# Nanobody substitutions against a Microbacterium MarR regulator

The target was a DNA-binding MarR family transcriptional regulator from Microbacterium.

Target sequence: MIDALRVLDGVMRLADLVQRDMAEPFAGTSLTMSRAALLWVLHSTGPSTQQALATALDVTPRNITGLVDGLEASGHVARAPHPIDRRATLVTLTDLGSEVMQQMVAQREHMADDLVAELTPAEREALSAGLEKLADRYETMLAAREGKGSP

Starting nanobody, numbered sequentially along the chain: EVQLLESGGGLVQPGGSLRLSCAASGRTSSLIRMGWFRQAPGKGREFVATINLDDGYTYYGDSVKGRFTISRDNSKNTAYLQMNSLRAEDTAVYYCAAMDKRRKVFYFGDVFSYWGQGTQVTVSS

Co-folded model of the target and the binder:
Amino acid sequence: MIDALRVLDGVMRLADLVQRDMAEPFAGTSLTMSRAALLWVLHSTGPSTQQALATALDVTPRNITGLVDGLEASGHVARAPHPIDRRATLVTLTDLGSEVMQQMVAQREHMADDLVAELTPAEREALSAGLEKLADRYETMLAAREGKGSP
Amino acid sequence: EVQLLESGGGLVQPGGSLRLSCAASGRTSSLIRMGWFRQAPGKGREFVATINLDDGYTYYGDSVKGRFTISRDNSKNTAYLQMNSLRAEDTAVYYCAAMDKRRKVFYFGDVFSYWGQGTQVTVSS
Repeated sequence: MIDALRVLDGVMRLADLVQRDMAEPFAGTSLTMSRAALLWVLHSTGPSTQQALATALDVTPRNITGLVDGLEASGHVARAPHPIDRRATLVTLTDLGSEVMQQMVAQREHMADDLVAELTPAEREALSAGLEKLADRYETMLAAREGKGSP
Repeated sequence: EVQLLESGGGLVQPGGSLRLSCAASGRTSSLIRMGWFRQAPGKGREFVATINLDDGYTYYGDSVKGRFTISRDNSKNTAYLQMNSLRAEDTAVYYCAAMDKRRKVFYFGDVFSYWGQGTQVTVSS
């Protein structure tokens, strides 16, 4: 079981390093990690309602409103009428928001390449598959804690 | 825990139509969005369309807008991509993807939790 503890410790250390690295580019800007995550969802899925964004980011309706307000004020997103539900609004990327996300995508790709540069193709495949299994297992464990007694 | 299975690909002449299906199985009740992506040889993965599973809102990539229609049947946990007026440049492997509300999105993280294995669409005369 030393191997299991080494795996857990490795995941924890890598997560800490990545989270610290990701926070550095936002120092002195109007963007925060939470605001950047919102832009990431819009870049990945297209326009979304505030409810859909709150669900995706696992935040409250009040919290999502604050994030959208901040990003609108900084010019990264805009609100538009929902074409199906006239009482809802869509949040969309502006040209500025899109440009920022294109730069972040390029940085993400470069970082990923650098991170795995010393791994062989076989090591990359094994690591990717192993991490997927760990994530699936952990999600199951979390669901079991919330779903006790549920049908 | 969710598996996505694409079907409906094949060979078609320019101007023709195909309908792709993506059946989701497993723990599907937490899915909130499904989408289609494609990858042509030597190119990166390209966004095609998404649909929000609760309100039906759809969004399309510029290259397919007006020609493709995404839809869903929530009772079957299936998304469809109707592809009309197909062109040679639509030739690609088409992948279905799904977004799970149980998976919190972090900056730098993968937004779509599940991906299908892909179905080949070939448009040639």

All structures and binding changes here came from a model's predictions for each variant, and none was measured.

## CDR2 and CDR3 against the target's loops and helices

Trial 1 combined Y59L, V105K and D110Y. In CDR2, Y59 had rested on the target's G46 and P47. In CDR3, V105 had packed against target V41, A56 and L57 and shared a backbone hydrogen bond with A56, while D110 had grazed target R108. The result was a large predicted loss, with no reliable placement of the nanobody. A charged lysine in valine's hydrophobic niche was a plausible cause, though the three effects could not be separated.

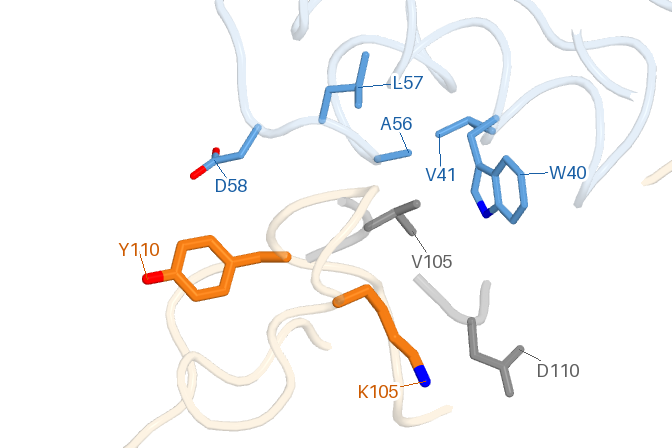
V105K and D110Y near target W40, V41, A56, L57 and D58, with old side chains gray, new ones orange and target residues blue. In every panel, a dashed line is a polar contact in that particular model; some don't hold up in repeat predictions, and the text doesn't count them.

Trial 2 made F108E in CDR3, where the phenylalanine had packed on target M22, R108 and M111 and hydrogen-bonded to R108 through its backbone. This was computed to be unfavorable. The glutamate only brushed target W40 and R108, and some CDR1 and CDR2 contacts disappeared. Despite the nearby arginine, this site apparently preferred a broad nonpolar surface to a complementary charge.

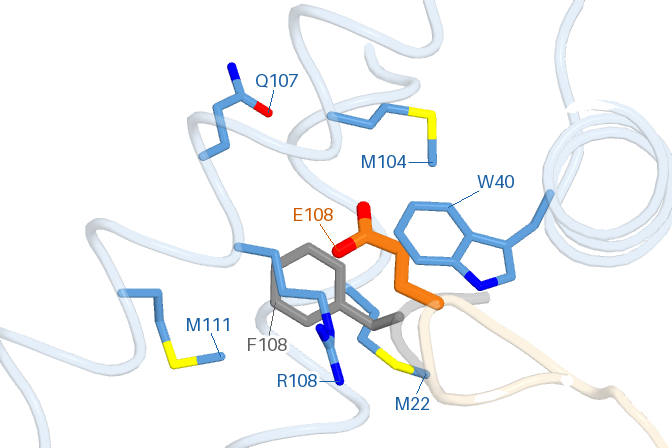
F108E among target M22, W40, M104, Q107, R108 and M111.

In trial 3, Y57A removed a CDR2 ring that had lain against target P47, P83 and L90. It was predicted to be very harmful, and the model no longer settled on a bound arrangement. Aromatic rings pack well on prolines, and a methyl group presumably could not span this patch.

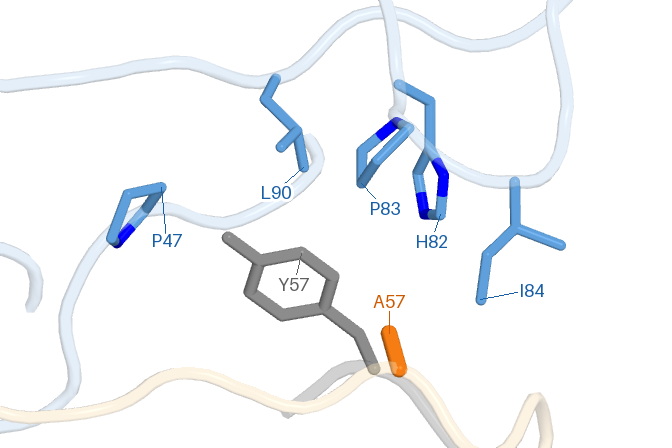
Y57A beside target P47, H82, P83, I84 and L90.

Trial 4 introduced T50Y in CDR2. The threonine had packed on target T45 and hydrogen-bonded to its backbone. A large predicted loss followed, again without a dependable pose. Threonine offers a hydroxyl close to the main chain, and the much larger tyrosine probably could neither fit nor reproduce that bond.

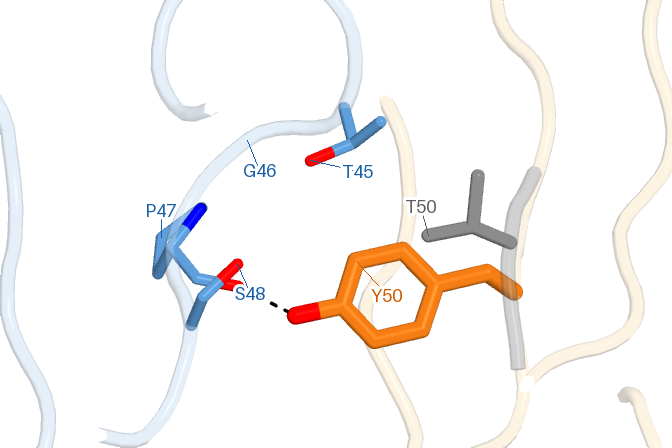
T50Y next to target T45, G46, P47 and S48.

Trial 5 brought together T28V in CDR1 with F106Y and Y107I in CDR3. T28 had made no lasting contact, F106 had skimmed target A37 and W40, and Y107 had packed among target M22, F26, A36, A37 and M104. The combination gave a predicted gain and became the best design so far. V28 stayed off the target and Y106 only grazed W40. I107 kept A36, A37 and M104 and, in this model, traded M22 and F26 for target M33. A compact aliphatic side chain may have suited this hydrophobic pocket better, but no variant isolated its contribution.

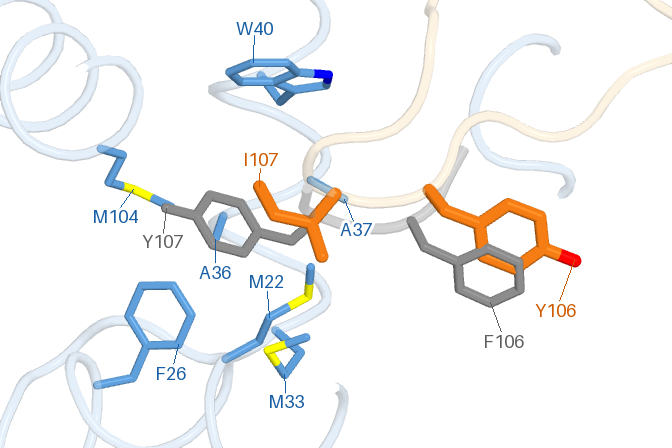
Y107I and F106Y with target M22, F26, M33, A36, A37, W40 and M104.

## CDR1 and the base of CDR3

Trial 6 added I32Y in CDR1, where isoleucine had made only glancing contact with target T55. The substitution was computed to be favorable and was carried forward. Y32 packed on target T55 and A56, the nanobody's K101 also met T55, and its M99 left A56. The longer side chain may have covered helix surface that isoleucine could hardly reach.

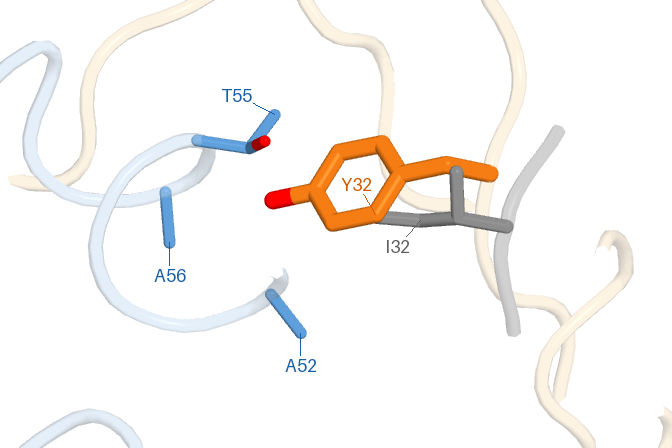
I32Y beside target A52, T55 and A56.

In trial 7, M99I replaced a methionine at the base of CDR3 that now lay on target T45. Against the best design so far, this was a large predicted loss. I99 scarcely reached T45, and the nanobody's Y32, K101 and R103 lost packing on target A56, T55 and E139, respectively. A flexible, unbranched chain seemed to fit here, whereas branching near the backbone may have displaced the neighboring loops.

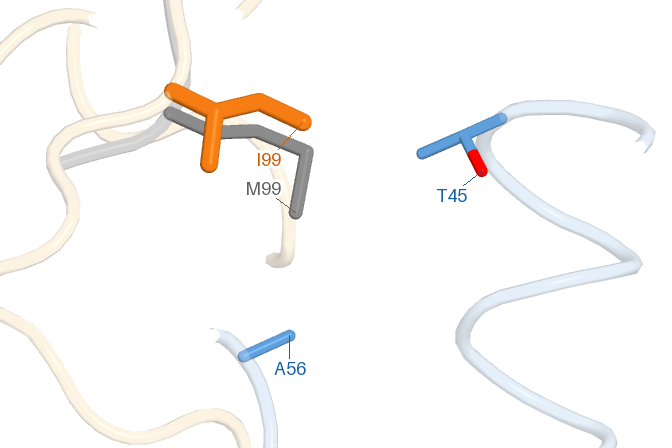
M99I with target T45 and A56.

Trial 8 made R27Y, at a CDR1 position with no persistent target contact. It was predicted to be harmless but no improvement, and was not kept. The tyrosine also stayed clear of the target, which likely explained the indifference.

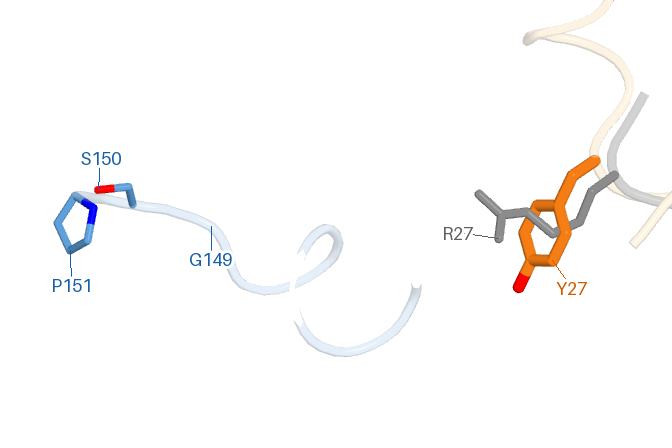
R27Y with target G149, S150 and P151.

## Charged contacts and the edges of the interface

Trial 9 combined G56I in CDR2 with R103K and G109F in CDR3. G56 had brushed target I84, R103 had formed salt bridges with target D136 and E139, and the G109 backbone had hydrogen-bonded to target W40. The set was computed to be unfavorable. I56 found no stable contact, K103 merely grazed target A56, and F109 kept the backbone bond. The nanobody's K101 and F108 also lost packing on target T55 and M111. Lysine may have been unable to match the reach and broad bonding surface of arginine, although the other substitutions could have contributed.

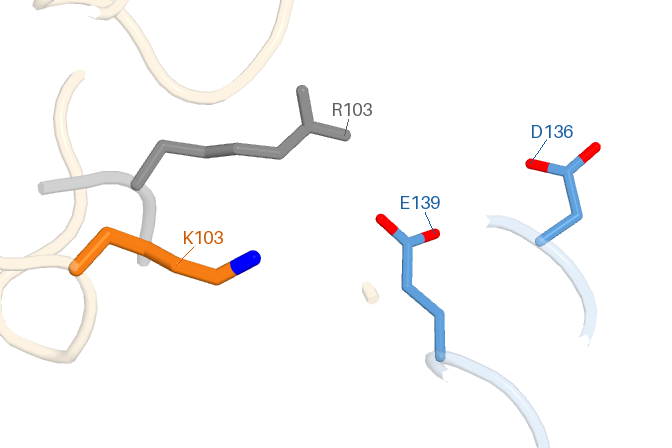
R103K near target D136 and E139.

Trial 10 returned to the noncontacting R27 with R27Q. Predicted binding was essentially unchanged, and arginine was retained. Q27 did not engage the target either, and the nanobody's E1 came near the like-charged target D136 without evident cost. Position 27 appeared to lie outside the interface.

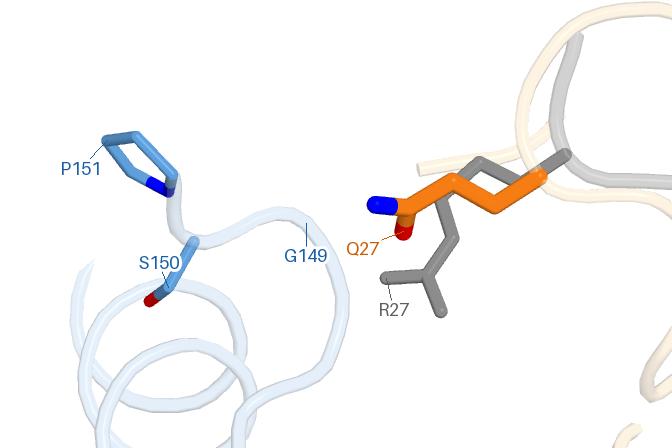
R27Q with target G149, S150 and P151.

Trial 11 placed I107V, D110Y and F112D in CDR3. I107 had packed on target M33, A36, A37, W40 and M104, D110 had by now formed a salt bridge with target R108, and F112 had rested on target T45. Together they were predicted to be very harmful, leaving no trustworthy pose. Less filling of the pocket, a missing charge pair or a carboxylate in place of a packing ring could each have mattered. D110Y had also been part of trial 1, but was never tested alone.

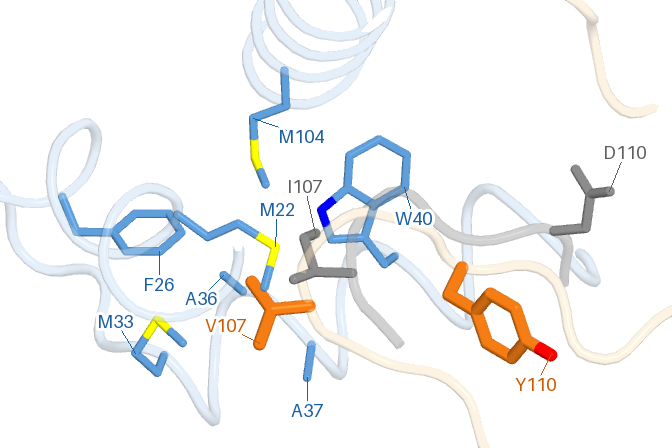
I107V and D110Y with target M22, F26, M33, A36, A37, W40 and M104.

## CDR1 against the target's S48 to A56 stretch

Trial 12 made Y32N, replacing the ring that had packed on target T55 and A56. This was computed to be about neutral and was not adopted. N32 only skimmed T55, the nanobody's R33 and K101 lost some contacts, and M99 returned to target A56. That return may have compensated, but ring packing alone could not explain why tyrosine had outperformed isoleucine.

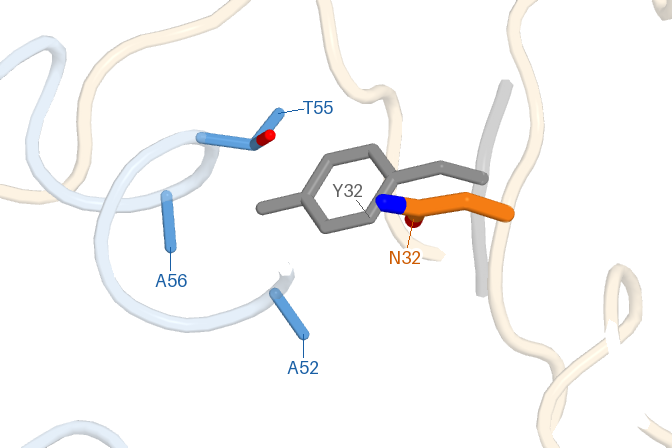
Y32N beside target A52, T55 and A56.

In trial 13, R33Y replaced a CDR1 arginine that had packed on target T45 and hydrogen-bonded to T45, S48 and the P47 backbone. It produced a predicted gain and became the best design so far. Y33 kept only the bond to S48, while the nanobody's F112 gained packing on target S44 and I107 lost it on W40. The contacts did not readily explain the gain. Perhaps a neutral, less flexible side chain was cheaper to bury against this uncharged loop.

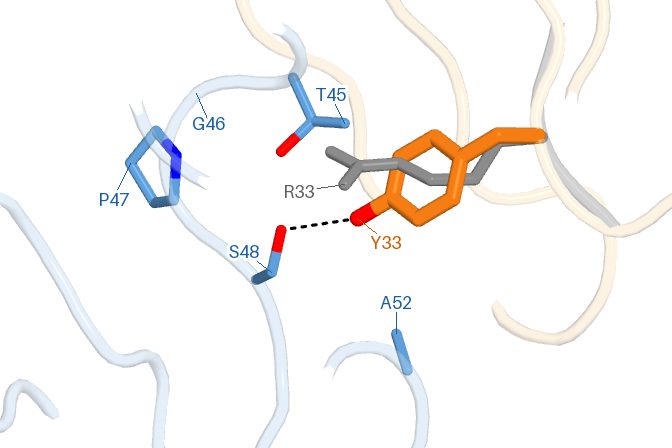
R33Y against target T45, G46, P47, S48 and A52.

Trial 14 made Y32F. In the updated design, Y32 had packed on target A52, T55 and A56 and hydrogen-bonded to the A56 backbone. Removing its hydroxyl was predicted to be harmless, with no gain, so tyrosine stayed. F32 preserved the packing, suggesting that the hydrogen bond added little.

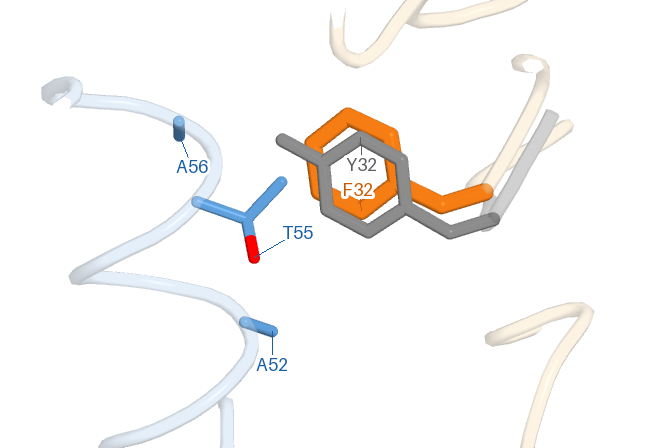
Y32F beside target A52, T55 and A56.

## Contacts across the three loops

Trial 15 combined T50L, K101Q and I107S. T50 had packed on and hydrogen-bonded to target T45, K101 had lain on target T55, and I107 had sat among target M22, F26, M33, A36, A37 and M104. The outcome was a large predicted loss, and the model could not place the nanobody with confidence. Serine probably left the hydrophobic pocket underfilled, and leucine, like tyrosine earlier, lacked threonine's short polar side chain. Neither could be blamed individually, nor could K101Q be cleared.

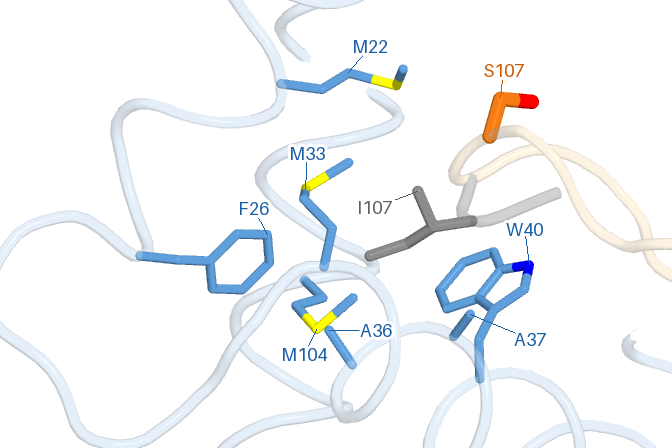
I107S, laid onto the earlier design's pose, among target M22, F26, M33, A36, A37, W40 and M104.

Trial 16 introduced Y32D, N52S and R103Y, one in each CDR. Y32 had covered target A52, T55 and A56, N52 had grazed target T49 and A52, and R103 had packed and formed a salt bridge with target E139. These were computed to be unfavorable together. D32 and S52 made no sustained contact, while Y103 packed on and hydrogen-bonded to E139. Among other shifts, the nanobody's D110 lost its salt bridge with target R108. Weaker electrostatic pairing was a possible cause, as was the loss of contact at position 32.

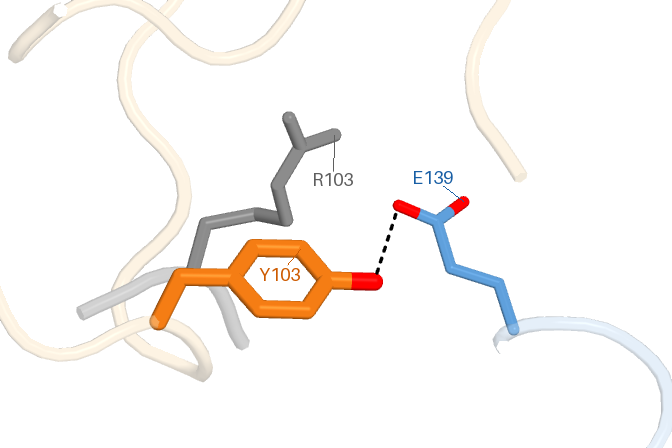
R103Y next to target E139.

Trial 17 made M99Y, replacing the methionine that had packed on target T45. It was predicted to be harmful. Y99 lay on target A56 instead, the nanobody's Y32 lost its packing and hydrogen bond there, and V111 came away from target W40. As with isoleucine, a less adaptable side chain seemed to disturb its neighbors.

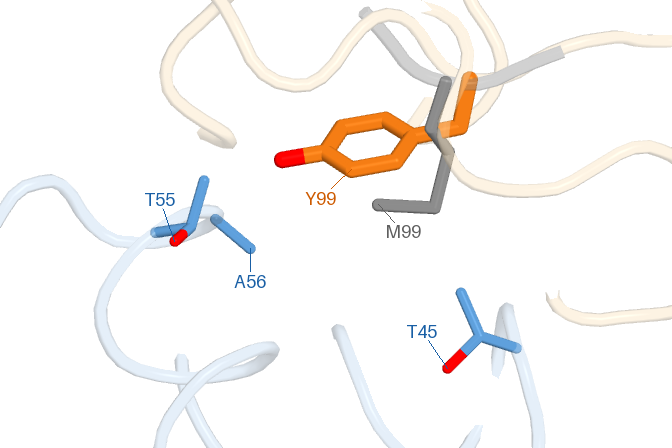
M99Y with target T45, T55 and A56.

## The assembled interface

The best design overall came from trial 13 and carried T28V, I32Y, R33Y, F106Y and Y107I. It showed a large predicted gain over the start, with a confidently modelled interface.

Its sequence: EVQLLESGGGLVQPGGSLRLSCAASGRVSSLYYMGWFRQAPGKGREFVATINLDDGYTYYGDSVKGRFTISRDNSKNTAYLQMNSLRAEDTAVYYCAAMDKRRKVYIFGDVFSYWGQGTQVTVSS

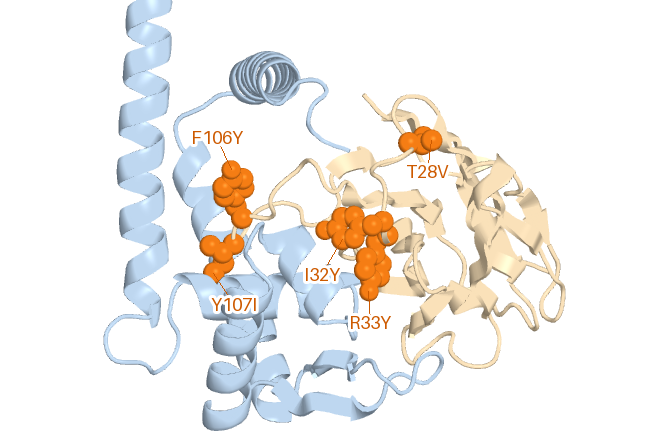
The whole final complex, with the target pale blue, the nanobody pale orange and side chains that differ from the start as orange spheres.

The predictions favored hydrophobic CDR3 side chains against the target's helices: I107 in the pocket lined by M22, F26, M33, A36, A37 and M104, aromatic F108 against M22, W40 and M111, and V105 on V41 and A56. Around the target's T45 to S48 stretch, they favored the nanobody's small polar T50, flexible M99, tyrosine over arginine at 33, and the Y57 ring spanning target P47, P83 and L90. Y59 and F112 added aromatic packing there, though, like positions 105 and 107, they were changed only in combinations.

The preferred designs also paired the nanobody's R103 and D110 with target E139 and R108, on similarly indirect evidence. Position 32 did about equally well with tyrosine, phenylalanine or asparagine, all preferable to isoleucine by inference, and position 27 was indifferent to the residues tried. The predictions argued against charged or small polar residues at the hydrophobic CDR3 sites, bulk at 50, removal of the ring at 57, and branched or aromatic replacements at 99.